# Mutating an antibody against a bacterial transcriptional regulator

A leucine on one of the target's helices sits among side chains from both antibody chains, with an arginine beside it and a strand nearby. The target is a bacterial transcriptional regulator, or possibly one domain of it, and the binder is an antibody Fv. Every structure here is computed, and every effect on binding comes from a model's rating of the interface, with nothing measured.

Target sequence: MVLTFPIPYSRSSMTTQFVTLEINLQESPAQLLQAIETGLRLSGEPLRWAITDVDLSRQKAIVEAIVIS

Starting antibody: VH: EVQLVESGGGLVQPGGSLRLSCVASGLTVRRHAMSWVRQAPGKGLEWVSAILAGFDDAYYSDSVKGRFTISRDSSMNTLYLQMDSLRVEDTAVYFCARIRYGQARPGNPNGNYFDYWGQGTLVTVSS VL: QSVVTQPPSVSAAPGQKVTISCSGGSFNIGGNGVSWYQQLPGTAPKLLIYDSNQRPSGIPDRFSGSKSGTSATLDITGLQTGDEADYYCGTQEGSGISVVFGGGTKLTVL

Folding the sequences together gives this model.
Amino acid sequence: MVLTFPIPYSRSSMTTQFVTLEINLQESPAQLLQAIETGLRLSGEPLRWAITDVDLSRQKAIVEAIVIS
Amino acid sequence: EVQLVESGGGLVQPGGSLRLSCVASGLTVRRHAMSWVRQAPGKGLEWVSAILAGFDDAYYSDSVKGRFTISRDSSMNTLYLQMDSLRVEDTAVYFCARIRYGQARPGNPNGNYFDYWGQGTLVTVSS
Amino acid sequence: QSVVTQPPSVSAAPGQKVTISCSGGSFNIGGNGVSWYQQLPGTAPKLLIYDSNQRPSGIPDRFSGSKSGTSATLDITGLQTGDEADYYCGTQEGSGISVVFGGGTKLTVL
Repeated sequence: MVLTFPIPYSRSSMTTQFVTLEINLQESPAQLLQAIETGLRLSGEPLRWAITDVDLSRQKAIVEAIVIS
Repeated sequence: EVQLVESGGGLVQPGGSLRLSCVASGLTVRRHAMSWVRQAPGKGLEWVSAILAGFDDAYYSDSVKGRFTISRDSSMNTLYLQMDSLRVEDTAVYFCARIRYGQARPGNPNGNYFDYWGQGTLVTVSS
Repeated sequence: QSVVTQPPSVSAAPGQKVTISCSGGSFNIGGNGVSWYQQLPGTAPKLLIYDSNQRPSGIPDRFSGSKSGTSATLDITGLQTGDEADYYCGTQEGSGISVVFGGGTKLTVL
């Protein structure tokens, strides 16, 4: 008889999702990349992303991404 | 069904240490940004800390920076909050939550939000 | 004192409408989405609204949110005695991960 215990957490399904984010523009490209990464990793694990538009009047970068969540 | 179950709260003296745990089911802690939010008795909600999906990048409110450490153990699907140098003002119910970023819509900027919450665990710091 | 403010209390009769406000500045509410939470007595908060006006699955449409400038509102119509709770707004501080909550509003149904 093999002694087996339940896994301490349930398995969750992985899904890919397309997300669109508005990220506040930053004073430097390095700060902007950090802000984008933070926003994407609040959405899930990013696979691919791109800045697809910049709205200067609102100071936003529009980022489209595929995330695993 | 997503469940978050906190434990590890209790009574501790000022200057002491305590580690809180949050065991998750129905979600994978490493794949999601996770957060601690606290509520002092009779008071409002206060964000404490968050850790991002994937890598172990961690963020802290100014009130706890340098004293608290958020971490996780993927094999146990568990989020932790190590609390050191505890003060009376750290007395609160501590909630584990998933934090997410929403999606941009025309005329409607996205924001962060907490969609799943645990029941909380009480930490009392008192001499 | 939270930099995001809410009235400390509101009240109305069953069946009526209440509006709970959440006021902040350009770097929190002004530039970012707002979330709303219901906390029934002795329980954990529950998400009602995210991205200022979006309802997660399972939240009835008598709860609605909106934002204008640096102010956000939660409207509750068809008020029920089970709606007595504390209500919190939350938003991002600047472009970081930090979250700021309003001070909370106690809703009493009379």

Numbering runs sequentially along each chain. Residues marked heavy or light are the antibody's. Each mutant is built on, and compared with, the best design so far, called the template.

## Heavy Ala33 to Tyr

Q: Heavy Ala33, in CDR-H1, rests against that leucine, target Leu42. What happens when it becomes Tyr?

A: Predicted binding is sharply reduced, and the model cannot place the antibody reliably. An aromatic ring probably needs more room than the methyl group occupies.

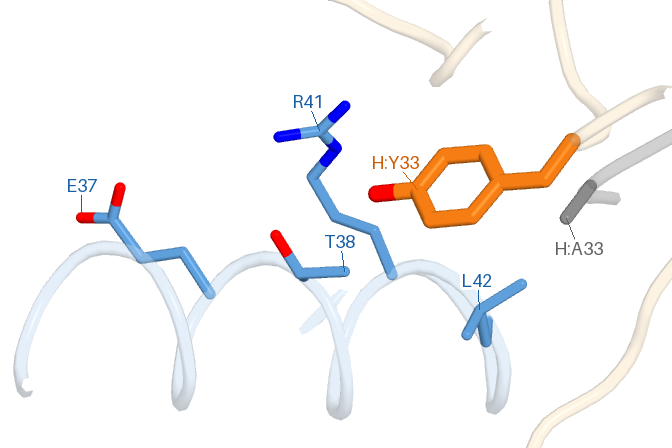
Heavy Ala33 to Tyr near target Arg41 and Leu42, with the old side chain gray, the new one orange and target residues blue. In every panel, a dashed line is a polar contact in that particular model; a bond that most other predictions lack is treated as absent in the text.

## Heavy Arg31 to Phe and Asn110 to Val

Q: Heavy Arg31 touches target Met14 and forms a salt bridge with target Glu45. Heavy Asn110, in CDR-H3, lies against target Leu21 and hydrogen-bonds to the Glu22 backbone. How do Phe31 and Val110 fare?

A: The mutant scores below the template. Phe31 meets target Met14, Glu45, Ile68 and Ser69, and Val110 touches Glu22. The added packing may not repay the lost salt bridge and hydrogen bond, though neither mutation is tested alone.

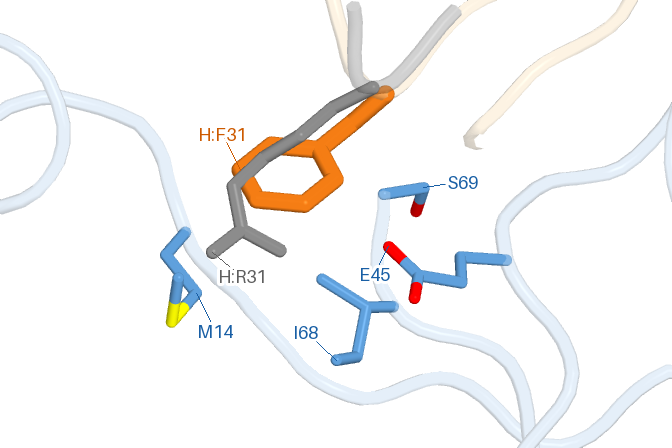
Heavy Arg31 to Phe, with target Met14, Glu45, Ile68 and Ser69.

## Heavy Tyr59 to His

Q: Heavy Tyr59, in CDR-H2, only grazes target Thr38. Does the smaller ring of His make a difference?

A: It is predicted to boost binding, and this mutant becomes the template. His59 makes no consistent contact with the target, so the contacts leave the gain unexplained.

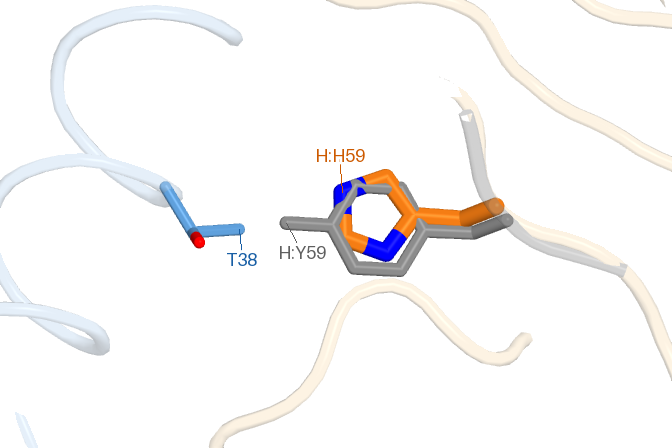
Heavy Tyr59 to His, with target Thr38.

## Heavy Leu52 to Pro and Asn110 to Ser

Q: Heavy Leu52 lies across target Thr38, Arg41 and Leu42, while heavy Asn110 meets target Leu21 and Glu22. What follows from Pro52 with Ser110?

A: The modelled interface improves, and both mutations are carried forward. Pro52 touches only target Arg41, and Ser110 touches Glu22. Heavy Tyr101 gains a hydrogen bond to the target Glu22 backbone, and light Asn32 gains bonds to target Asn24 and Lys60, while light Ser95 loses its bond to target Gln26. Smaller side chains may let the loops settle differently, but the credit belongs to the pair.

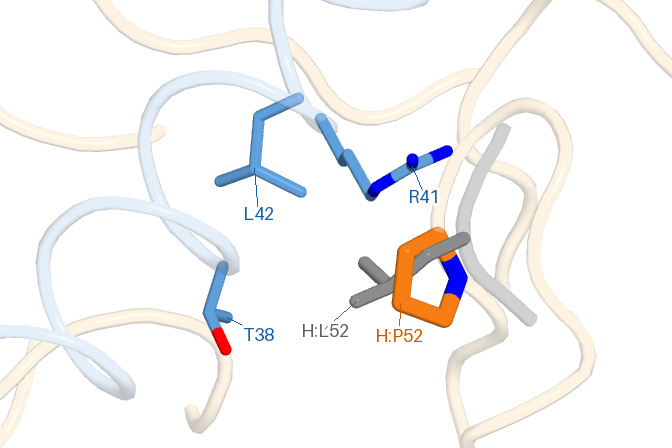
Heavy Leu52 to Pro, with target Thr38, Arg41 and Leu42.

## Heavy Ala33 to Asn and light Gly94 to Gln

Q: Heavy Ala33 sits on target Leu42, and light Gly94, in CDR-L3, brushes target Asn24. What do Asn33 and Gln94 do?

A: They bring a large predicted loss, with no dependable binding arrangement. Asn would put a bigger, polar group against a hydrophobic leucine, although replacing the flexible glycine could also contribute.

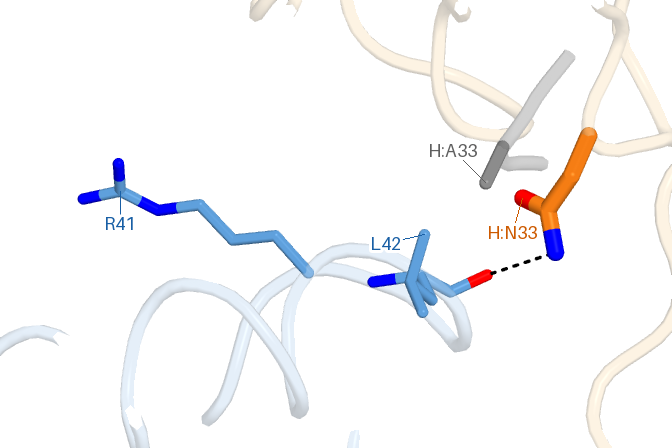
Heavy Ala33 to Asn, with target Arg41 and Leu42.

## Heavy Asn112 to Ser

Q: Heavy Asn112 makes only faint contact with target Leu42. Does shortening it to Ser matter?

A: Predicted binding is improved, and Ser112 joins the template. Its contact with the leucine is just as faint. A smaller residue may suit the CDR-H3 loop, but the contacts offer no clear reason.

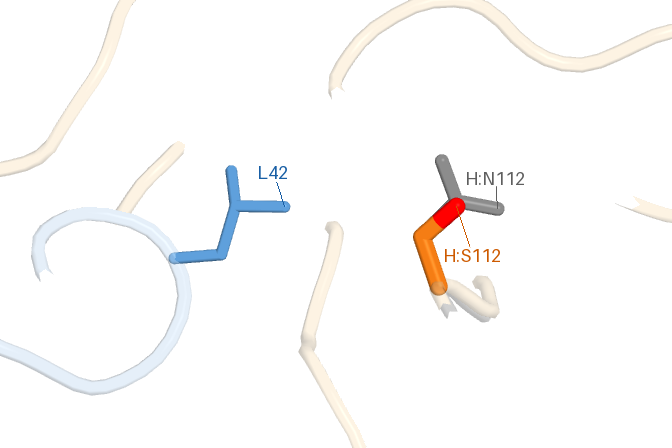
Heavy Asn112 to Ser, with target Leu42.

## Heavy Asp57 to Tyr

Q: Heavy Asp57 starts out in a salt bridge with target Arg41, but in the current template it merely skims target Thr38. What if it becomes Tyr?

A: Predicted binding is essentially unchanged, so Asp stays. Tyr57 brushes target Gln34, and heavy Ile99 picks up contact with target Leu42. Position 57 now seems too peripheral for its charge to count for much.

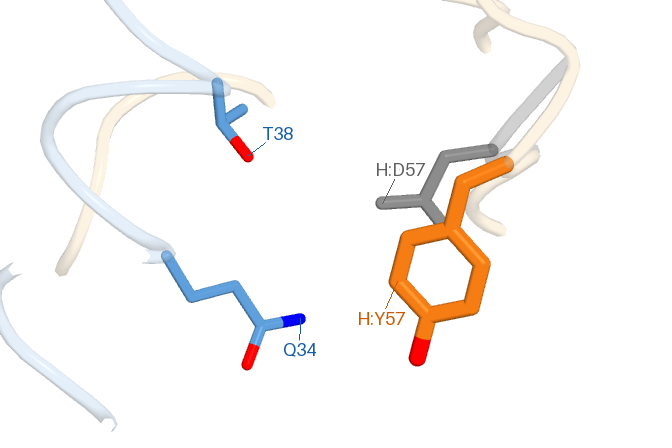
Heavy Asp57 to Tyr, with target Gln34 and Thr38.

## Heavy Thr28 to Ile and light Ser95 to Asp

Q: Heavy Thr28 has no lasting contact with the target, and light Ser95 lightly touches target Asn24, Gln26 and Ala35. Where do Ile28 and Asp95 leave us?

A: The mutant scores far below the template. Neither new residue engages the target consistently. Light Asn32 loses its hydrogen bonds to target Asn24 and Lys60, and heavy Tyr101 leaves target Ile23. The new negative charge may unsettle the light chain's fit, but Ile28 cannot be ruled out.

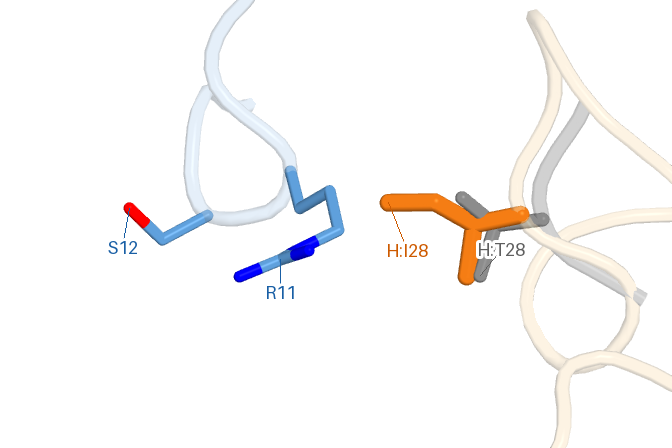
Heavy Thr28 to Ile, with target Arg11 and Ser12.

## Light Ser95 to Leu

Q: Light Ser95 still skirts target Asn24, Gln26 and Ala35. How does hydrophobic Leu do here?

A: It scores about level with the template and is not kept. Leu95 lies against target Gln34, Ala35 and Thr38, but the light Gly94 backbone loses a hydrogen bond to target Asn24, and heavy Ala104 leaves target Glu22. These changes may cancel.

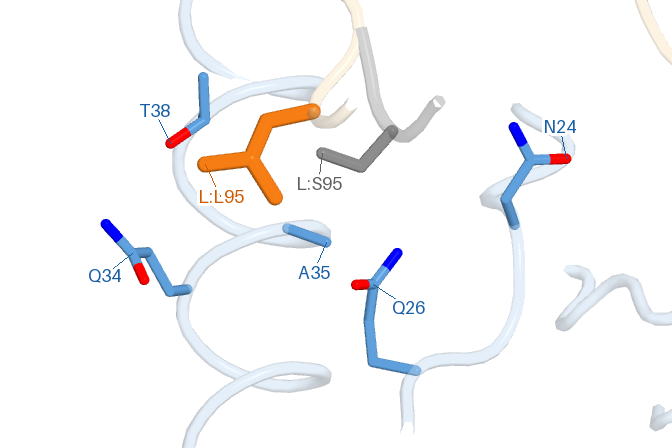
Light Ser95 to Leu, with target Asn24, Gln26, Gln34, Ala35 and Thr38.

## Heavy Arg100 to Ser and Gly102 to Lys

Q: In CDR-H3, heavy Arg100 grazes target Leu42 and Ser43, and heavy Gly102 grazes target Thr20 and Leu21. What comes of Ser100 with Lys102?

A: The modelled interface deteriorates severely, and no trustworthy pose emerges. Glycine allows backbone bends that other residues resist, so Lys may distort the loop beside the target's strand. The effect of Ser100 cannot be separated out.

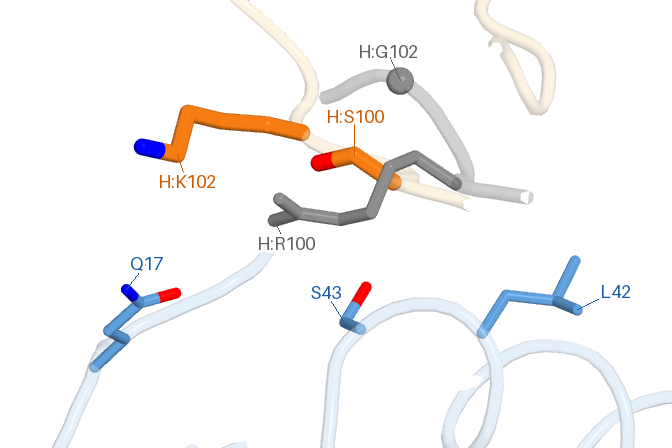
Heavy Arg100 to Ser and Gly102 to Lys, with target Gln17, Leu42 and Ser43.

## Heavy Tyr101 to Ile and Gly102 to Asp

Q: Heavy Tyr101 spans target Leu21, Ile23 and Leu42 and hydrogen-bonds to the Glu22 backbone. Heavy Gly102 lies lightly by target Thr20 and Leu21. What about Ile101 with Asp102?

A: The pair is predicted to diminish binding greatly. Ile101 keeps both leucines and forms backbone hydrogen bonds with target Leu42 and Ser43, but loses Ile23 and Glu22. Asp102 only brushes target Leu21. Heavy Ala104 stops packing against target Thr20 and Leu21, and heavy Ser110 loses its backbone bond to Glu22. Either mutation could be loosening the loop from the strand.

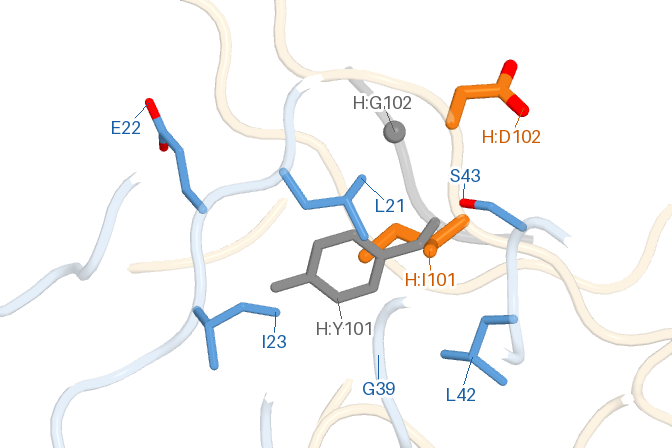
Heavy Tyr101 to Ile and Gly102 to Asp, with target Leu21, Glu22, Ile23 and Leu42.

## Heavy Ala33 to Val

Q: Heavy Ala33 meets target Leu42 with a single methyl group. What does Val, hydrophobic and modestly larger, do?

A: The predicted loss is large, and the model finds no convincing placement. Since Tyr alone behaves the same way, and Asn does so in a pair, limited space is the likeliest explanation.

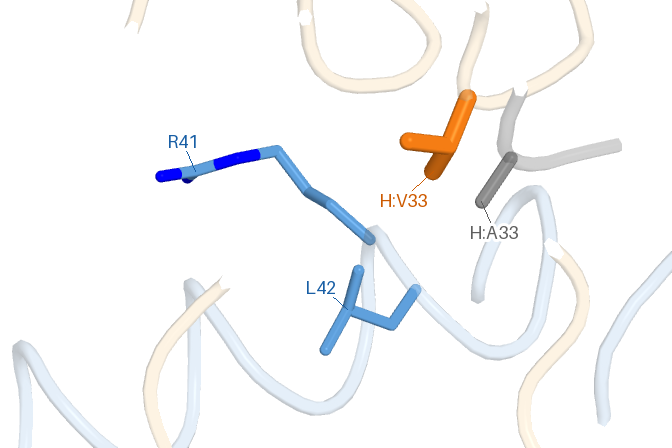
Heavy Ala33 to Val, with target Arg41 and Leu42.

## Heavy Tyr101 to Arg

Q: Heavy Tyr101 touches target Leu21, Ile23 and Leu42 and bonds to the Glu22 backbone. What happens with Arg, another long hydrogen-bond donor?

A: Predicted binding is greatly reduced. Arg101 keeps both leucines and the backbone bond, yet misses target Ile23. Heavy Ser110 and light Asn32 lose hydrogen bonds to target Glu22 and Asn24, respectively. This mutation stands alone, and it suggests that the hydrophobic patch favors a broad, uncharged ring, which Ile also lacks.

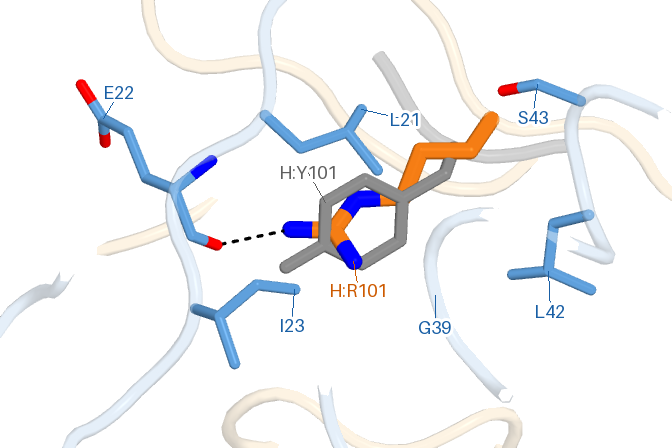
Heavy Tyr101 to Arg, with target Leu21, Glu22, Ile23 and Leu42.

## Heavy Phe55 to Gln and Arg100 to Val

Q: Heavy Phe55 leans on target Arg41, and heavy Arg100 skims target Leu42 and Ser43. How do Gln55 and Val100 compare?

A: They give a predicted gain and form the new template. Gln55 still leans on the arginine, and Val100 hardly reaches the leucine. Heavy Ile99 gains contact with target Leu42 as light Ile97 loses it, and heavy Tyr101 adds target Glu22 and Gly39. Val may help seat its neighbors, though Gln55 could equally be responsible. Arg100 is evidently replaceable, which points the earlier Ser100 and Lys102 loss somewhat toward the lysine.

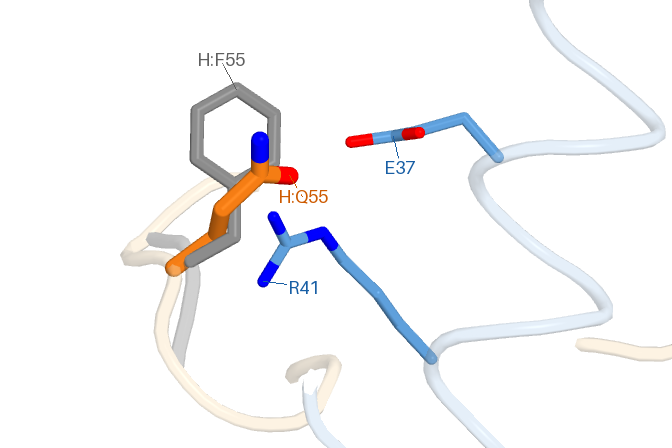
Heavy Phe55 to Gln, with target Glu37 and Arg41.

## Heavy Ala104 to Met

Q: Heavy Ala104 pairs its backbone with that of target Thr20 and rests against Thr20 and Leu21. What does the longer Met change?

A: The modelled interface holds about steady, and Ala remains. Met104 keeps those contacts and also reaches target Ile62. The backbone hydrogen bond, available to either residue, probably matters more than side-chain length.

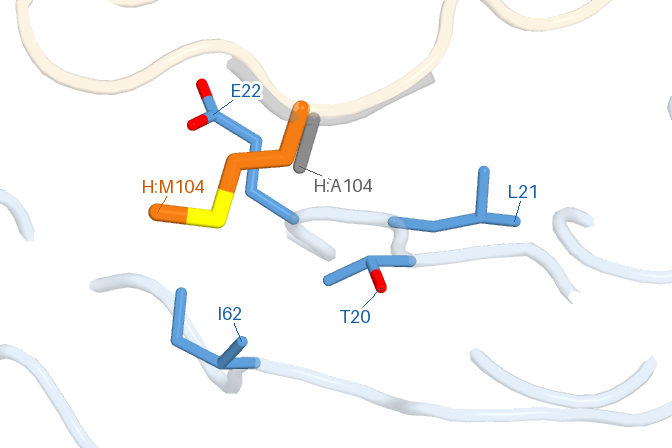
Heavy Ala104 to Met, with target Thr20, Leu21, Glu22 and Ile62.

## Heavy Pro52 to Glu and Ser112 to Asn

Q: Heavy Pro52 touches target Arg41, and heavy Ser112 brushes target Leu42. What results from Glu52 together with a return to Asn112?

A: The mutant scores far below the template. Glu52 forms a salt bridge with target Arg41 and a hydrogen bond to Thr38, while Asn112 stays marginal. However, heavy Ala53 loses a backbone hydrogen bond to Arg41, heavy Tyr101 stops packing against target Glu22, and light Asn32 releases target Asn24. The salt bridge may come at the expense of the surrounding fit, and undoing the earlier gain at 112 probably contributes.

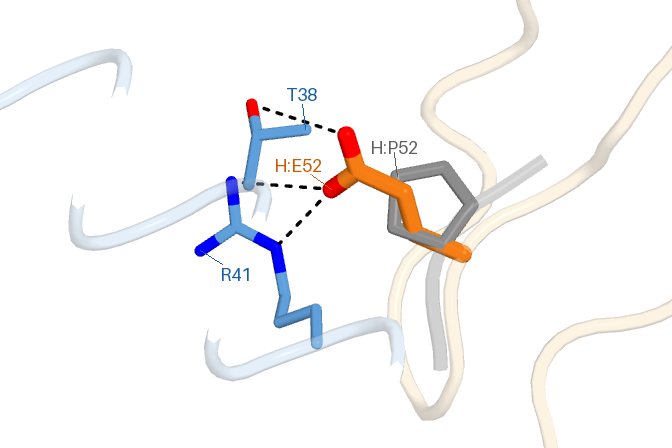
Heavy Pro52 to Glu, with target Thr38 and Arg41.

## Heavy Gly54 to Ser

Q: Heavy Gly54, in CDR-H2, sits just within reach of target Arg41 and Glu45. What does the small step to Ser do?

A: It is predicted to diminish binding sharply. Ser54 makes the same light contacts, and heavy Tyr101 stops packing against target Glu22, which hardly explains so large a loss. The turn may need a backbone shape that glycine adopts most easily.

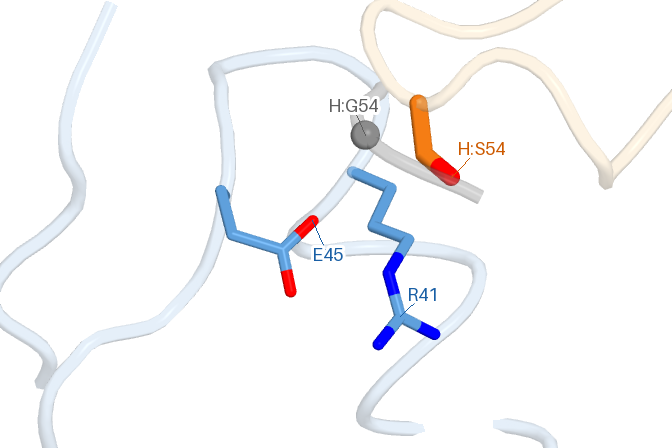
Heavy Gly54 to Ser, with target Arg41 and Glu45.

## Heavy Ala33 to Trp and Asn108 to Tyr

Q: Heavy Ala33 rests on target Leu42, and heavy Asn108 grazes target Glu22. How do the aromatics Trp33 and Tyr108 fare?

A: The modelled interface deteriorates drastically, leaving no reliable pose. Crowding by Trp would fit every other mutation at 33, so little can be concluded about Tyr108.

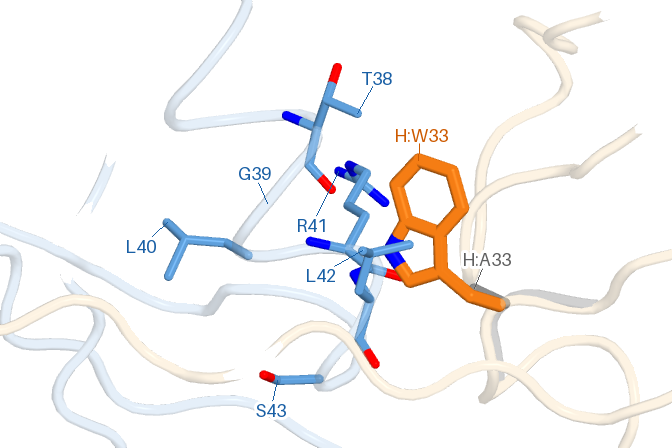
Heavy Ala33 to Trp, overlaid on the template's pose, with target Thr38 through Ser43.

## The resulting antibody

The best design carries heavy Leu52 to Pro, Phe55 to Gln, Tyr59 to His, Arg100 to Val, Asn110 to Ser and Asn112 to Ser. It scores far above the starting antibody, and its interface is predicted with confidence.

Final antibody: VH: EVQLVESGGGLVQPGGSLRLSCVASGLTVRRHAMSWVRQAPGKGLEWVSAIPAGQDDAHYSDSVKGRFTISRDSSMNTLYLQMDSLRVEDTAVYFCARIVYGQARPGNPSGSYFDYWGQGTLVTVSS VL: QSVVTQPPSVSAAPGQKVTISCSGGSFNIGGNGVSWYQQLPGTAPKLLIYDSNQRPSGIPDRFSGSKSGTSATLDITGLQTGDEADYYCGTQEGSGISVVFGGGTKLTVL

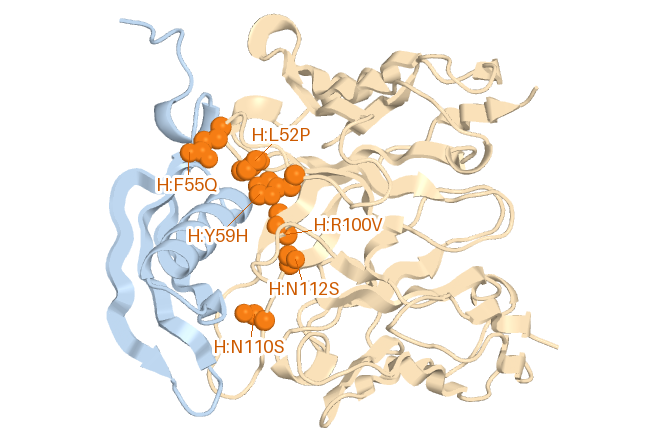
The final complex, with the target pale blue, the antibody pale orange and side chains that differ from the start as orange spheres.

## What this target wants from a binder

Around target Leu42, the predictions favor a close hydrophobic fit: tiny Ala at heavy 33, Ile at heavy 99, and Tyr at heavy 101, which bridges to target Leu21 and Ile23 and bonds to the Glu22 backbone.

Elsewhere they favor backbone hydrogen bonds, from heavy Ala53 to target Arg41, heavy Ala104 to target Thr20, and heavy Ser110 to target Glu22. Polar light Asn32 adds bonds to target Asn24 and Lys60. Heavy Pro52 and Gln55 rest against target Arg41 without a salt bridge, and the smaller His59 and Ser112 are each preferred at the margins. Heavy 57, heavy 104 and light 95 accept the larger uncharged residues tried, with no predicted gain.

The predictions argue against enlarging heavy Ala33, giving up the ring of heavy Tyr101, or replacing heavy Gly54. More tentatively, because the evidence comes from paired mutations, they also disfavor charged residues at heavy 52, heavy 102 and light 95.